Tuning a nanobody against an Aspergillus HPt domain

The surface this nanobody covers is mostly helical, with a short loop at one edge, and it mixes charged, polar and hydrophobic side chains. It belongs to an HPt domain-containing protein from Aspergillus. All structures and binding effects here are computed estimates, and none has been tested by experiment.

Target sequence: MAEETFEKKLRKLPSDAVDLETFYEIVYMDDDDSHAYSAEIVYGFFSQAEESFKEIDEALKQKELGVIVKTAKFLEGSSQTLGLSKVTDGLLKIQDDCNKQIEDGNEELDSFLERIMKALKSVKADYSVVKGAFKEVYDIEDDEEDDEDN

Starting nanobody: QVQLQESGGGLVQAGSSLRLACAATGSKFRYMSLGWYRQAPGKQRGMVAIISVIGKTEYADSVKGRFTISRDNAKNTVYLQMNSLKPEDTATYYCHAARPYLAGGYVVEDDYWGQGTQVTVSS

The predicted pose of the binder on its target:
Amino acid sequence: MAEETFEKKLRKLPSDAVDLETFYEIVYMDDDDSHAYSAEIVYGFFSQAEESFKEIDEALKQKELGVIVKTAKFLEGSSQTLGLSKVTDGLLKIQDDCNKQIEDGNEELDSFLERIMKALKSVKADYSVVKGAFKEVYDIEDDEEDDEDN
Amino acid sequence: QVQLQESGGGLVQAGSSLRLACAATGSKFRYMSLGWYRQAPGKQRGMVAIISVIGKTEYADSVKGRFTISRDNAKNTVYLQMNSLKPEDTATYYCHAARPYLAGGYVVEDDYWGQGTQVTVSS
């Protein structure tokens, strides 16, 4: 049917941001050449990631470090399963820093939260790159609606 | 919170056509698998048609060739075009949206259902 082949599209994924060997485990779950199942998993992840980012943003406002750790751990697990190397590493760093602050508390809280906010911004940027790359792989044409925010 | 609202049901003669629509609020349909299910009195709810995020469709054998599911992501709406209706198509038709995602290595599914719209086909 249509070529460019799906495998060629996958090779366009940024190798420093997506571990393709890991992502192939998701692709192997596809029943056929439409790749609809792996597309559903990837797009479901987009929805859950964006909800998780909102939850972490709110937890930053509320200064609830435990909620930040819990939410980042959840999203990190999903990111790791998809092979999202940079997103995973950034979420791990946020978890580690928050756990150290909870246990030790040696940094002034407002300064610490500002540093976490900057780390989260970096994770969101890495996420946006990966999201754009996967939209190209699966030929989804709806990226302009993501810009409708308030 | 995703909310689904069906429309387009009614009472029609056998051989007629109807088009059901389901509009969503609260989230983007484009990230979801969408479907139509139906339930006749005394029966379990059964799949009629589903359409994936990439547009792949699947139909129950009883409706193949007569029904067509489609989606309009810009309008946040899914449709079911029902042609050559038969009395056995009489049922409440429900819109369904699903959002599978990974949770610690497990696939977790969020399901959303509409209230249903009645389709009655008389002979």
């Amino acid at each position: 049917m249509a070529e460019e082949t799906f495998e060629k599209k996958l090779r366009k994924l940024p190798s420093d941001a997506v571990d393709l060997e890991t992502f192939y485990e998701i692709v192997y779950m596809d029943d056929d050449d439409s790749h609809a199942y792996s597309a559903e998993i990837v797009y479901g992840f987009f929805s859950q990631a964006e909800e998780s980012f909102k939850e972490i943003d709110e937890a930053l406002k509320q200064k609830e470090l435990g909620v930040i750790v819990k939410t980042a751990k959840f999203l990190e697990g999903s990111s790791q399963t998809l092979g999202l190397s940079k997103v995973t590493d950034g979420l791990l760093k946020i978890q580690d820093d928050c756990n150290k602050q909870i246990e030790d508390g040696n940094e002034e809280l407002d300064s610490f939260l500002e540093r976490i906010m900057k780390a989260l911004k970096s994770v969101k940027a890495d996420y946006s790159v990966v999201k754009g790359a996967f939209k190209e792989v699966y030929d989804i044409e709806d990226d302009e609606e993501d810009d409708e925010d308030n | 919170q995703v909310q689904l609202q069906e429309s387009g049901g009614g009472l029609v003669q056998a051989g007629s056509s109807l088009r059901l629509a389901c509009a969503a609020t609260g989230s983007k349909f484009r990230y979801m698998s969408l479907g139509w299910y139906r339930q006749a009195p005394g029966k379990q709810r059964g799949m009629v048609a589903i359409i994936s995020v990439i547009g792949k469709t699947e139909y129950a054998d009883s409706v193949k060739g007569r029904f067509t599911i489609s989606r309009d992501n810009a309008k946040n709406t899914v449709y079911l075009q029902m042609n050559s209706l038969k009395p056995e198509d009489t049922a409440t038709y429900y819109c369904h949206a699903a959002r599978p995602y990974l949770a610690g290595g497990y696939v977790v599914e969020d399901d959303y259902w509409g209230q249903g719209t009645q389709v009655t086909v008389s002979s």

Residues are numbered sequentially along each chain, without an antibody numbering scheme. Mutations are always in the nanobody, within its binding loops CDR1, CDR2 and CDR3. Each mutant is made from the current lead, the best design so far, and compared with it. The first lead is the starting nanobody, which has no reliable modelled placement on the target.

What does K to D at position 56 do? This reverses a charge in CDR2, where the lysine's contacts cannot yet be assigned.

Result: The mutation is predicted to destabilize the complex and is dropped. The mutant has no reliable placement either, so contacts offer no explanation.

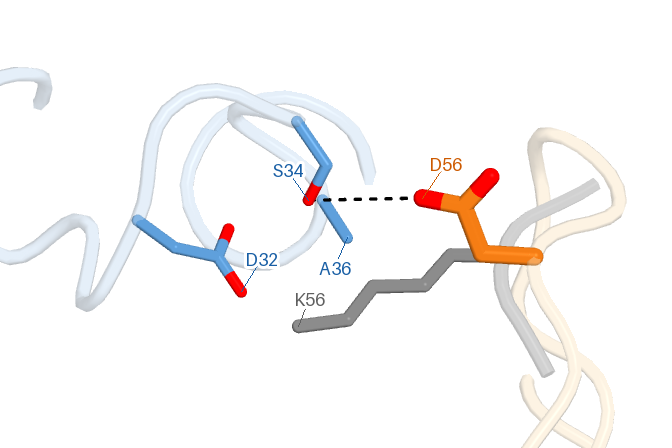
K to D at position 56 near target D32, S34 and A36, with the old side chain gray, the new one orange and target residues blue. Dashes in these pictures mark polar contacts in a single prediction; the text follows the consensus of the predictions, so the two can differ.

How about P to A at position 100, in CDR3? The proline also has no dependable contacts to inspect.

Result: The modelled interaction gets stronger, and this mutant becomes the lead. The nanobody now has a credible pose, with A100 resting against the target's Y37 and E40 and hydrogen bonding to E40 through its backbone. Removing the proline ring frees both the backbone and its amide, which may help the loop settle.

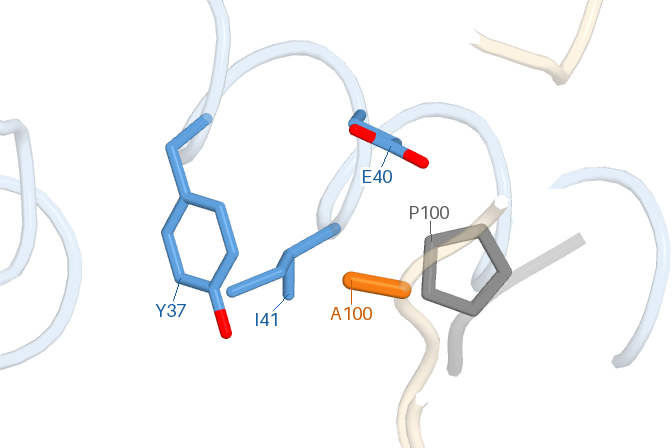
P to A at position 100, with target Y37, E40 and I41.

What follows from Y to L at position 101? This CDR3 tyrosine lies against the target's G44.

Result: A large predicted stabilization makes this the new lead. L101 only grazes the target's G44 and Q48. Nanobody A100 loses its backbone hydrogen bond but gains contact with target I41, and nanobody R30 forms a salt bridge with target D142. The gain probably reflects removal of an awkward ring more than anything leucine touches.

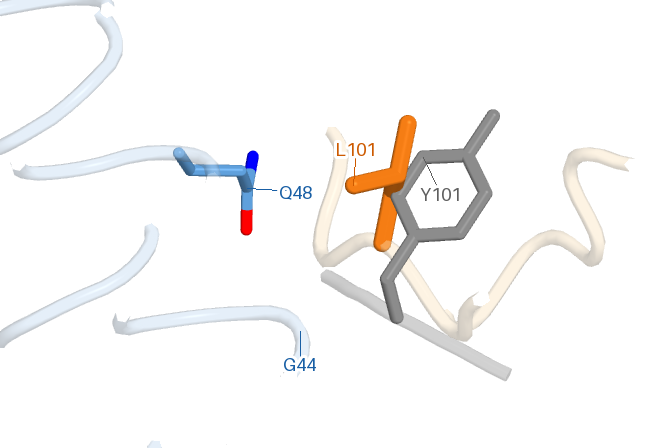
Y to L at position 101, with target G44 and Q48.

What if CDR1 takes both R to E at position 30 and S to T at position 33? R30 forms salt bridges with the target's D142, D143 and D146 but sits near the like-charged K135. S33 hydrogen bonds to the target's E40.

Result: The pair is predicted to stabilize the complex, and both mutations carry forward. The pose shifts, E30 pairs with target K135, and T33 only brushes E40. Nanobody Y31 now packs against target K131, although nanobody K28 also nears that positive charge. Turning repulsion at K135 into attraction plausibly helps, but this mutant cannot separate the two mutations.

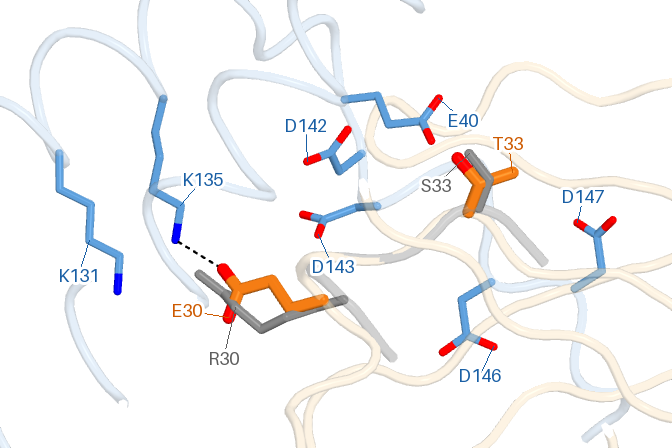
R to E at position 30 and S to T at position 33, with target E40, K131, K135, D142, D143 and D146.

How does S to Y at position 27 fare? This CDR1 serine makes only glancing contact with the target's S47 and E51.

Result: Predicted stability is about the same, so the lead stands. Y27 packs against E51 and hydrogen bonds to it, and nanobody R99 settles against S47. These added contacts bring no clear benefit.

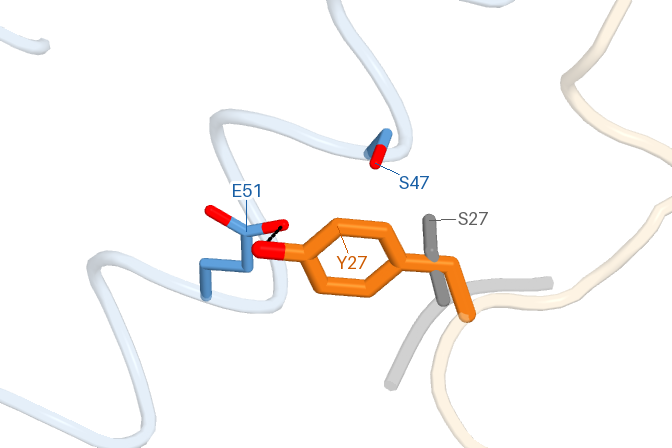
S to Y at position 27, with target S47 and E51.

What about L to Q at position 101? In the current lead, the leucine rests on the target's Q48.

Result: The modelled interaction holds steady, and leucine stays. Q101 lies against target F74, while nanobody T33 gains a hydrogen bond to target E40. That a polar residue serves equally well fits the idea that losing the tyrosine ring was what mattered.

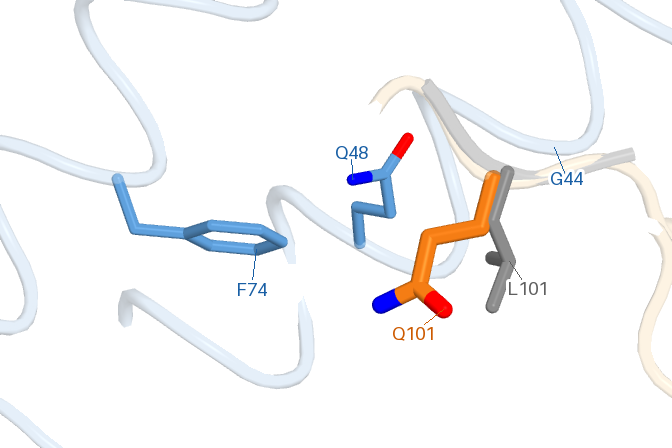
L to Q at position 101, with target G44, Q48 and F74.

What comes of Y to S at position 31 together with R to K at position 99? Y31 packs against the target's Y43, F46, S47, E50 and K131, hydrogen bonding to the last two. R99, in CDR3, hydrogen bonds to target S47 and forms a salt bridge with E51.

Result: The modelled interaction gets much weaker, and neither mutation is kept. S31 retains only Y43, and K99 scarcely reaches E40 and S47. The pose moves, breaking the salt bridges from nanobody K28 and E30 to target E50 and K135. Either the missing ring or the missing arginine contacts could be responsible, or both.

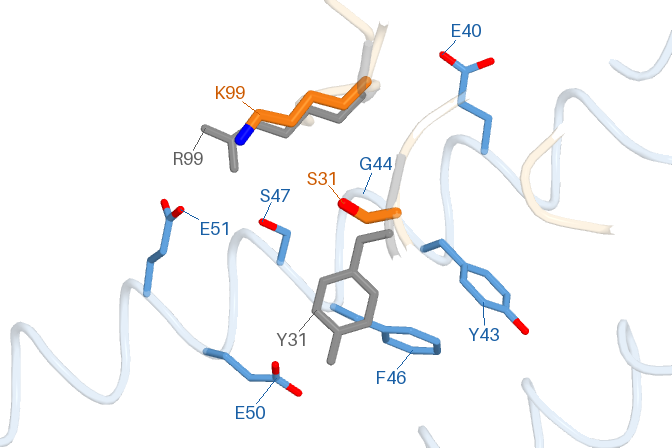
Y to S at position 31 and R to K at position 99, with target Y43, F46, S47, E50 and E51.

And Y to R at position 31 with A to G at position 98? Y31 has the broad contacts just described, while A98 in CDR3 lightly touches the target's E40.

Result: This pair is predicted to destabilize the complex greatly and is discarded. R31 packs on target Y43 and pairs with E50 but brings positive charge close to K131. G98 still only skims E40. The pose shifts, and nanobody E30 and R99 lose their salt bridges. Arginine may be a poor substitute for the ring, though glycine could also loosen CDR3.

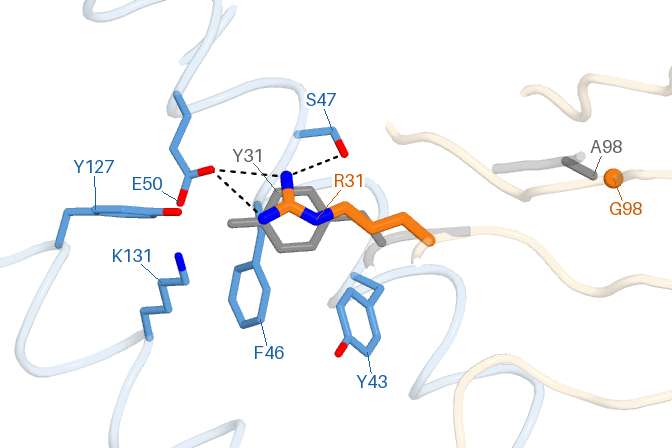
Y to R at position 31 and A to G at position 98, with target Y43, F46, S47, E50 and K131.

What is the effect of L to V at position 102? This CDR3 leucine nestles among the target's I41, S78, T81 and L82, with backbone hydrogen bonds to Q48 and S78.

Result: Predicted stability hardly changes, and the lead is retained. V102 no longer reaches I41 but keeps the other contacts, and nanobody T33 hydrogen bonds to target E40. The preserved backbone bonds may explain why a shorter side chain is tolerated.

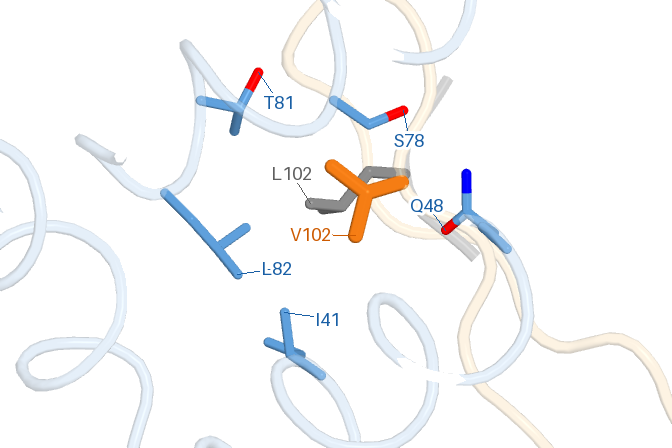
L to V at position 102, with target I41, Q48, S78, T81 and L82.

What happens with Y to M at position 31 plus I to T at position 54? Y31 spans the target's Y43, F46, S47, E50 and K131, and I54 in CDR2 packs against target A36 and Y138.

Result: The predicted destabilization is large, so both are dropped. No reliable pose remains to inspect. Methionine lacks tyrosine's ring and hydroxyl, and threonine is smaller and more polar than isoleucine, so either could contribute.

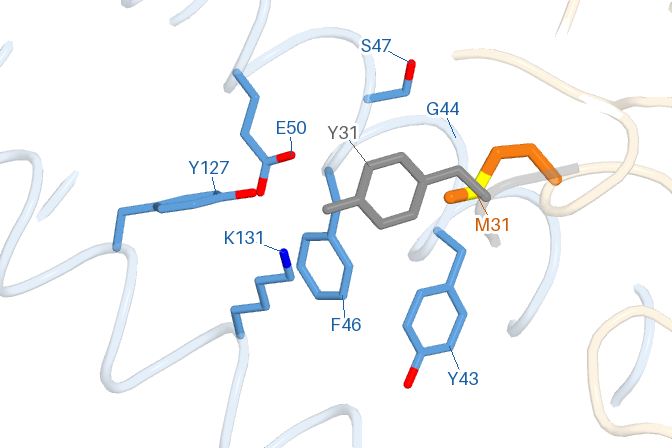
Y to M at position 31, with target Y43, F46, S47, E50 and K131.

Where does V to H at position 53 lead? This CDR2 valine sits against the target's A39 and Y43.

Result: The modelled interaction becomes far weaker, with no trustworthy placement, and valine stays. A larger, more polar ring may not fit against this part of the helix.

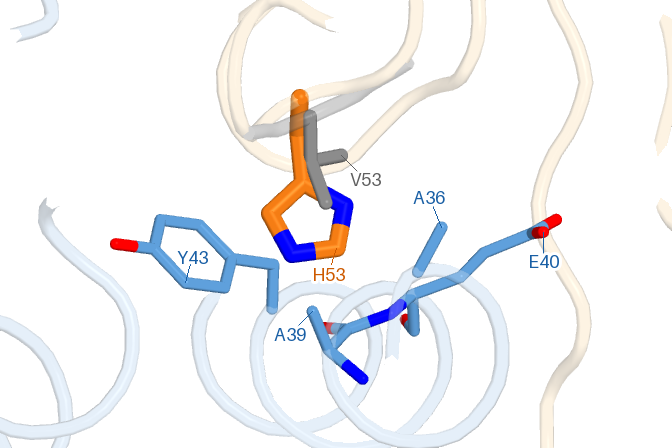
V to H at position 53, laid onto the current lead's pose, with target A36, A39, E40 and Y43.

What does A to R at position 98 bring? The alanine has only slight contact with the target's E40.

Result: The mutation is predicted to stabilize the complex, giving a new lead. R98 lies along E40 and forms a salt bridge with it, and nanobody T33 hydrogen bonds to the same glutamate. A long, positive side chain seems to complement an acid that alanine left largely unattended.

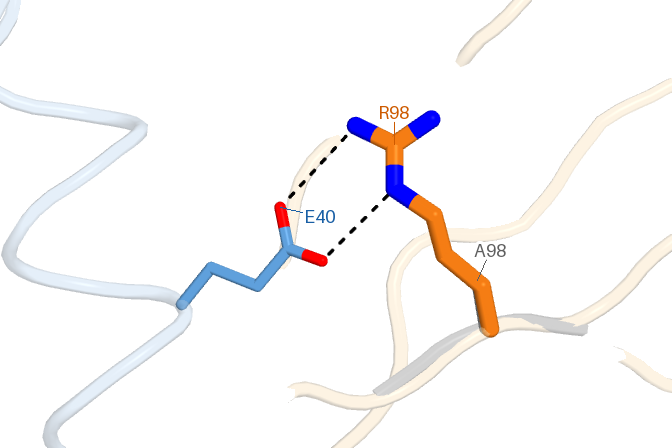
A to R at position 98, with target E40.

How does the complex respond to R to Y at position 99? The arginine hydrogen bonds to the target's S47 and pairs with E51.

Result: The modelled interaction weakens sharply, and arginine is kept. Y99 makes only faint contact with target E40, G44 and S47, and nanobody E30 loses its bridge to target K135. The ring apparently cannot replace arginine's polar contacts.

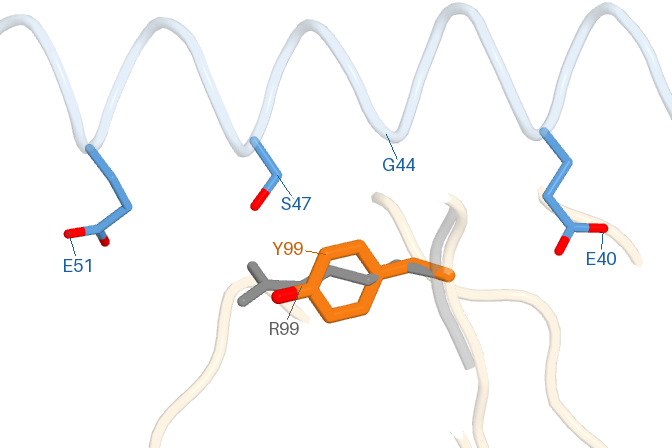
R to Y at position 99, with target E40, G44, S47 and E51.

What of S to N at position 27 alongside L to I at position 102? S27 skims the target's S47 and E51. L102 packs among target I41, S78, T81 and L82, its backbone bonded to Q48 and S78.

Result: The pair is predicted to be roughly neutral and is not adopted. N27 hydrogen bonds to S47 and E51, and I102 reproduces leucine's contacts. This agrees with the tolerance each position showed earlier.

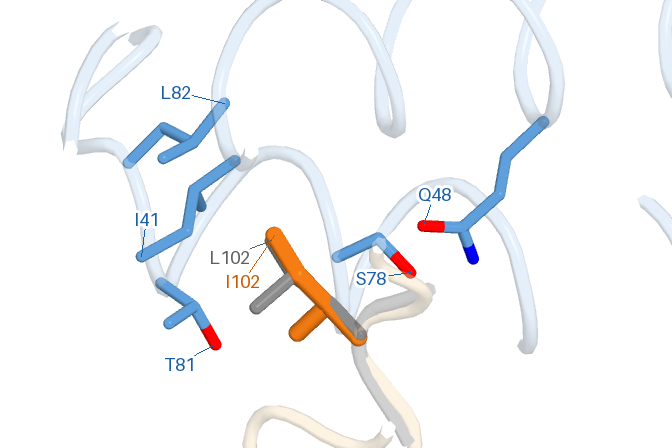
L to I at position 102, with target I41, Q48, S78, T81 and L82.

What does E to R at position 30 do on its own? The glutamate forms a salt bridge with the target's K135.

Result: Restoring arginine is predicted to destabilize the complex, so E30 remains. R30 pairs with target D143 instead. Nanobody Y31 loses its packing on target K131, and nanobody I54 moves from target Y138 to I140. This isolates a preference for glutamate, perhaps because pairing with K135 holds neighboring contacts in place.

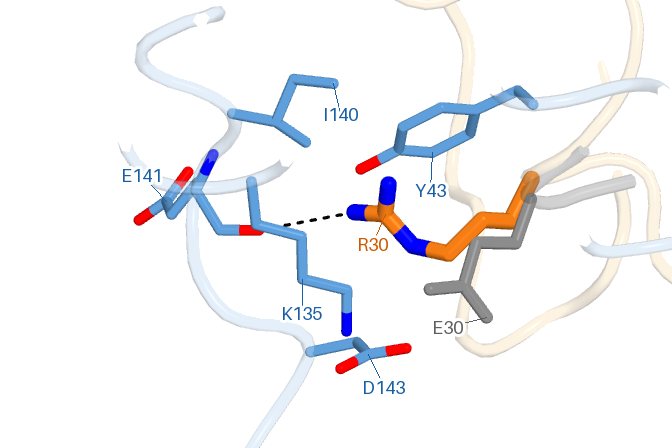
E to R at position 30, with target Y43, K135, I140 and D143.

What about V to L at position 53? The valine packs against the target's A39 and Y43.

Result: The modelled interaction is much weaker, and the mutant is set aside. L53 keeps both contacts and adds E40, while nanobody I54 trades target Y138 for I140. Since histidine also fares badly here, limited space is the likely cause, even for a hydrophobic replacement.

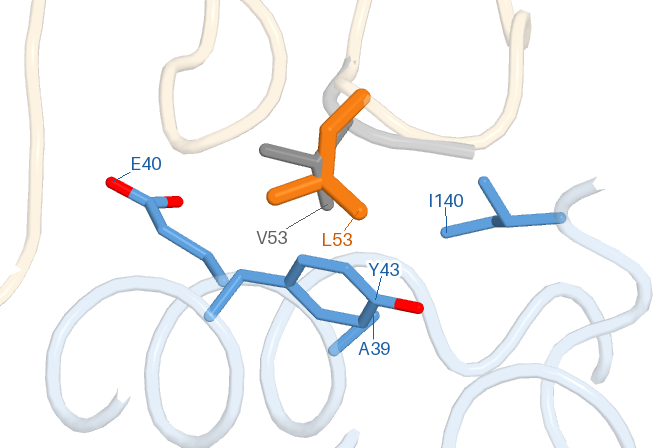
V to L at position 53, with target A39, E40, Y43 and I140.

How does R to D at position 99 turn out? This reverses the charge of the residue that bonds to the target's S47 and E51.

Result: Aspartate is predicted to destabilize the complex and is not kept. D99 just brushes S47, and new contacts from nanobody I54 to target I140 and nanobody L101 to target F74 do not compensate. Losing arginine's bonds probably matters, though the contacts do not explain why tyrosine costs more.

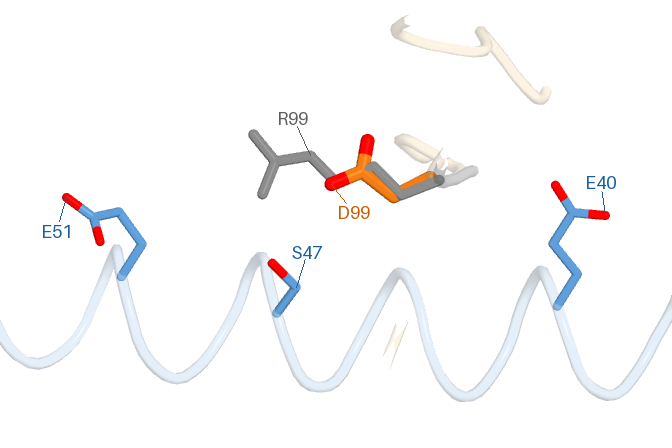
R to D at position 99, with target E40, S47 and E51.

What happens with G to L at position 105? This CDR3 glycine lightly touches the target's T81.

Result: The modelled interaction is essentially unchanged, and glycine stays. L105 touches T81 just as lightly, although nanobody G104 gains a backbone hydrogen bond to it. The added side chain seems to find little to pack against.

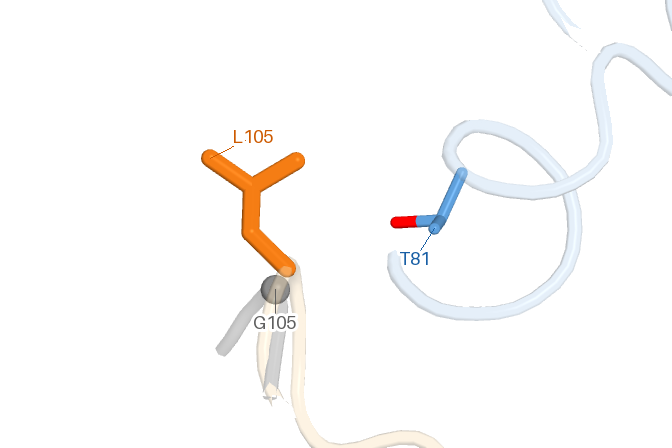
G to L at position 105, with target T81.

The best design overall is the lead carrying E30, T33, R98, A100 and L101. It has a confident modelled interface and is predicted to form a much more stable complex than the starting nanobody.

Final nanobody: QVQLQESGGGLVQAGSSLRLACAATGSKFEYMTLGWYRQAPGKQRGMVAIISVIGKTEYADSVKGRFTISRDNAKNTVYLQMNSLKPEDTATYYCHARRALLAGGYVVEDDYWGQGTQVTVSS

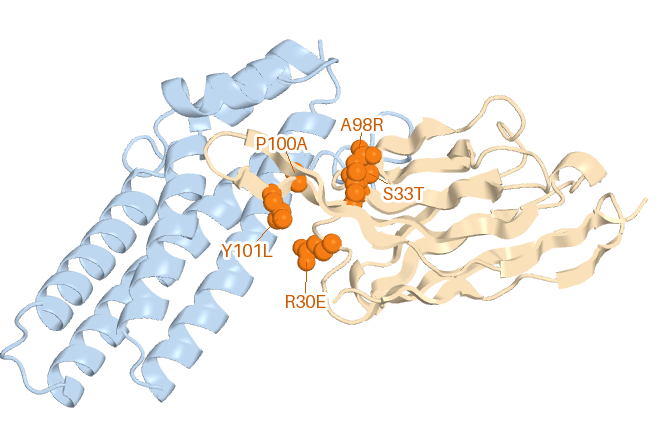
The whole final complex, with the target pale blue, the nanobody pale orange and side chains that differ from the start as orange spheres.

For this target, the predictions favor charges matched to particular partners: nanobody R98 for target E40, R99 for target E51 and S47, and E30 for target K135. Nanobody K28 also pairs with target E50, and K56 with target D32, which may explain the cost of aspartate at position 56.

They also favor close-fitting packing. Keep nanobody Y31 across target Y43, F46, S47, E50 and K131, bearing in mind that its replacements always came with another mutation. Keep a compact valine at position 53 against target A39 and Y43, beside I54 on target A36 and Y138. In CDR3, alanine at position 100 suits target E40 and I41, and leucine or glutamine serves at 101. Position 102 accepts leucine, isoleucine or valine against target S78, T81 and L82, with its backbone bonded to Q48 and S78.

The models argue against proline at nanobody position 100, tyrosine at 101, larger side chains at 53, arginine at 30 and giving up the arginine at 99. Extra contacts around positions 27 and 105 bring no clear predicted gain.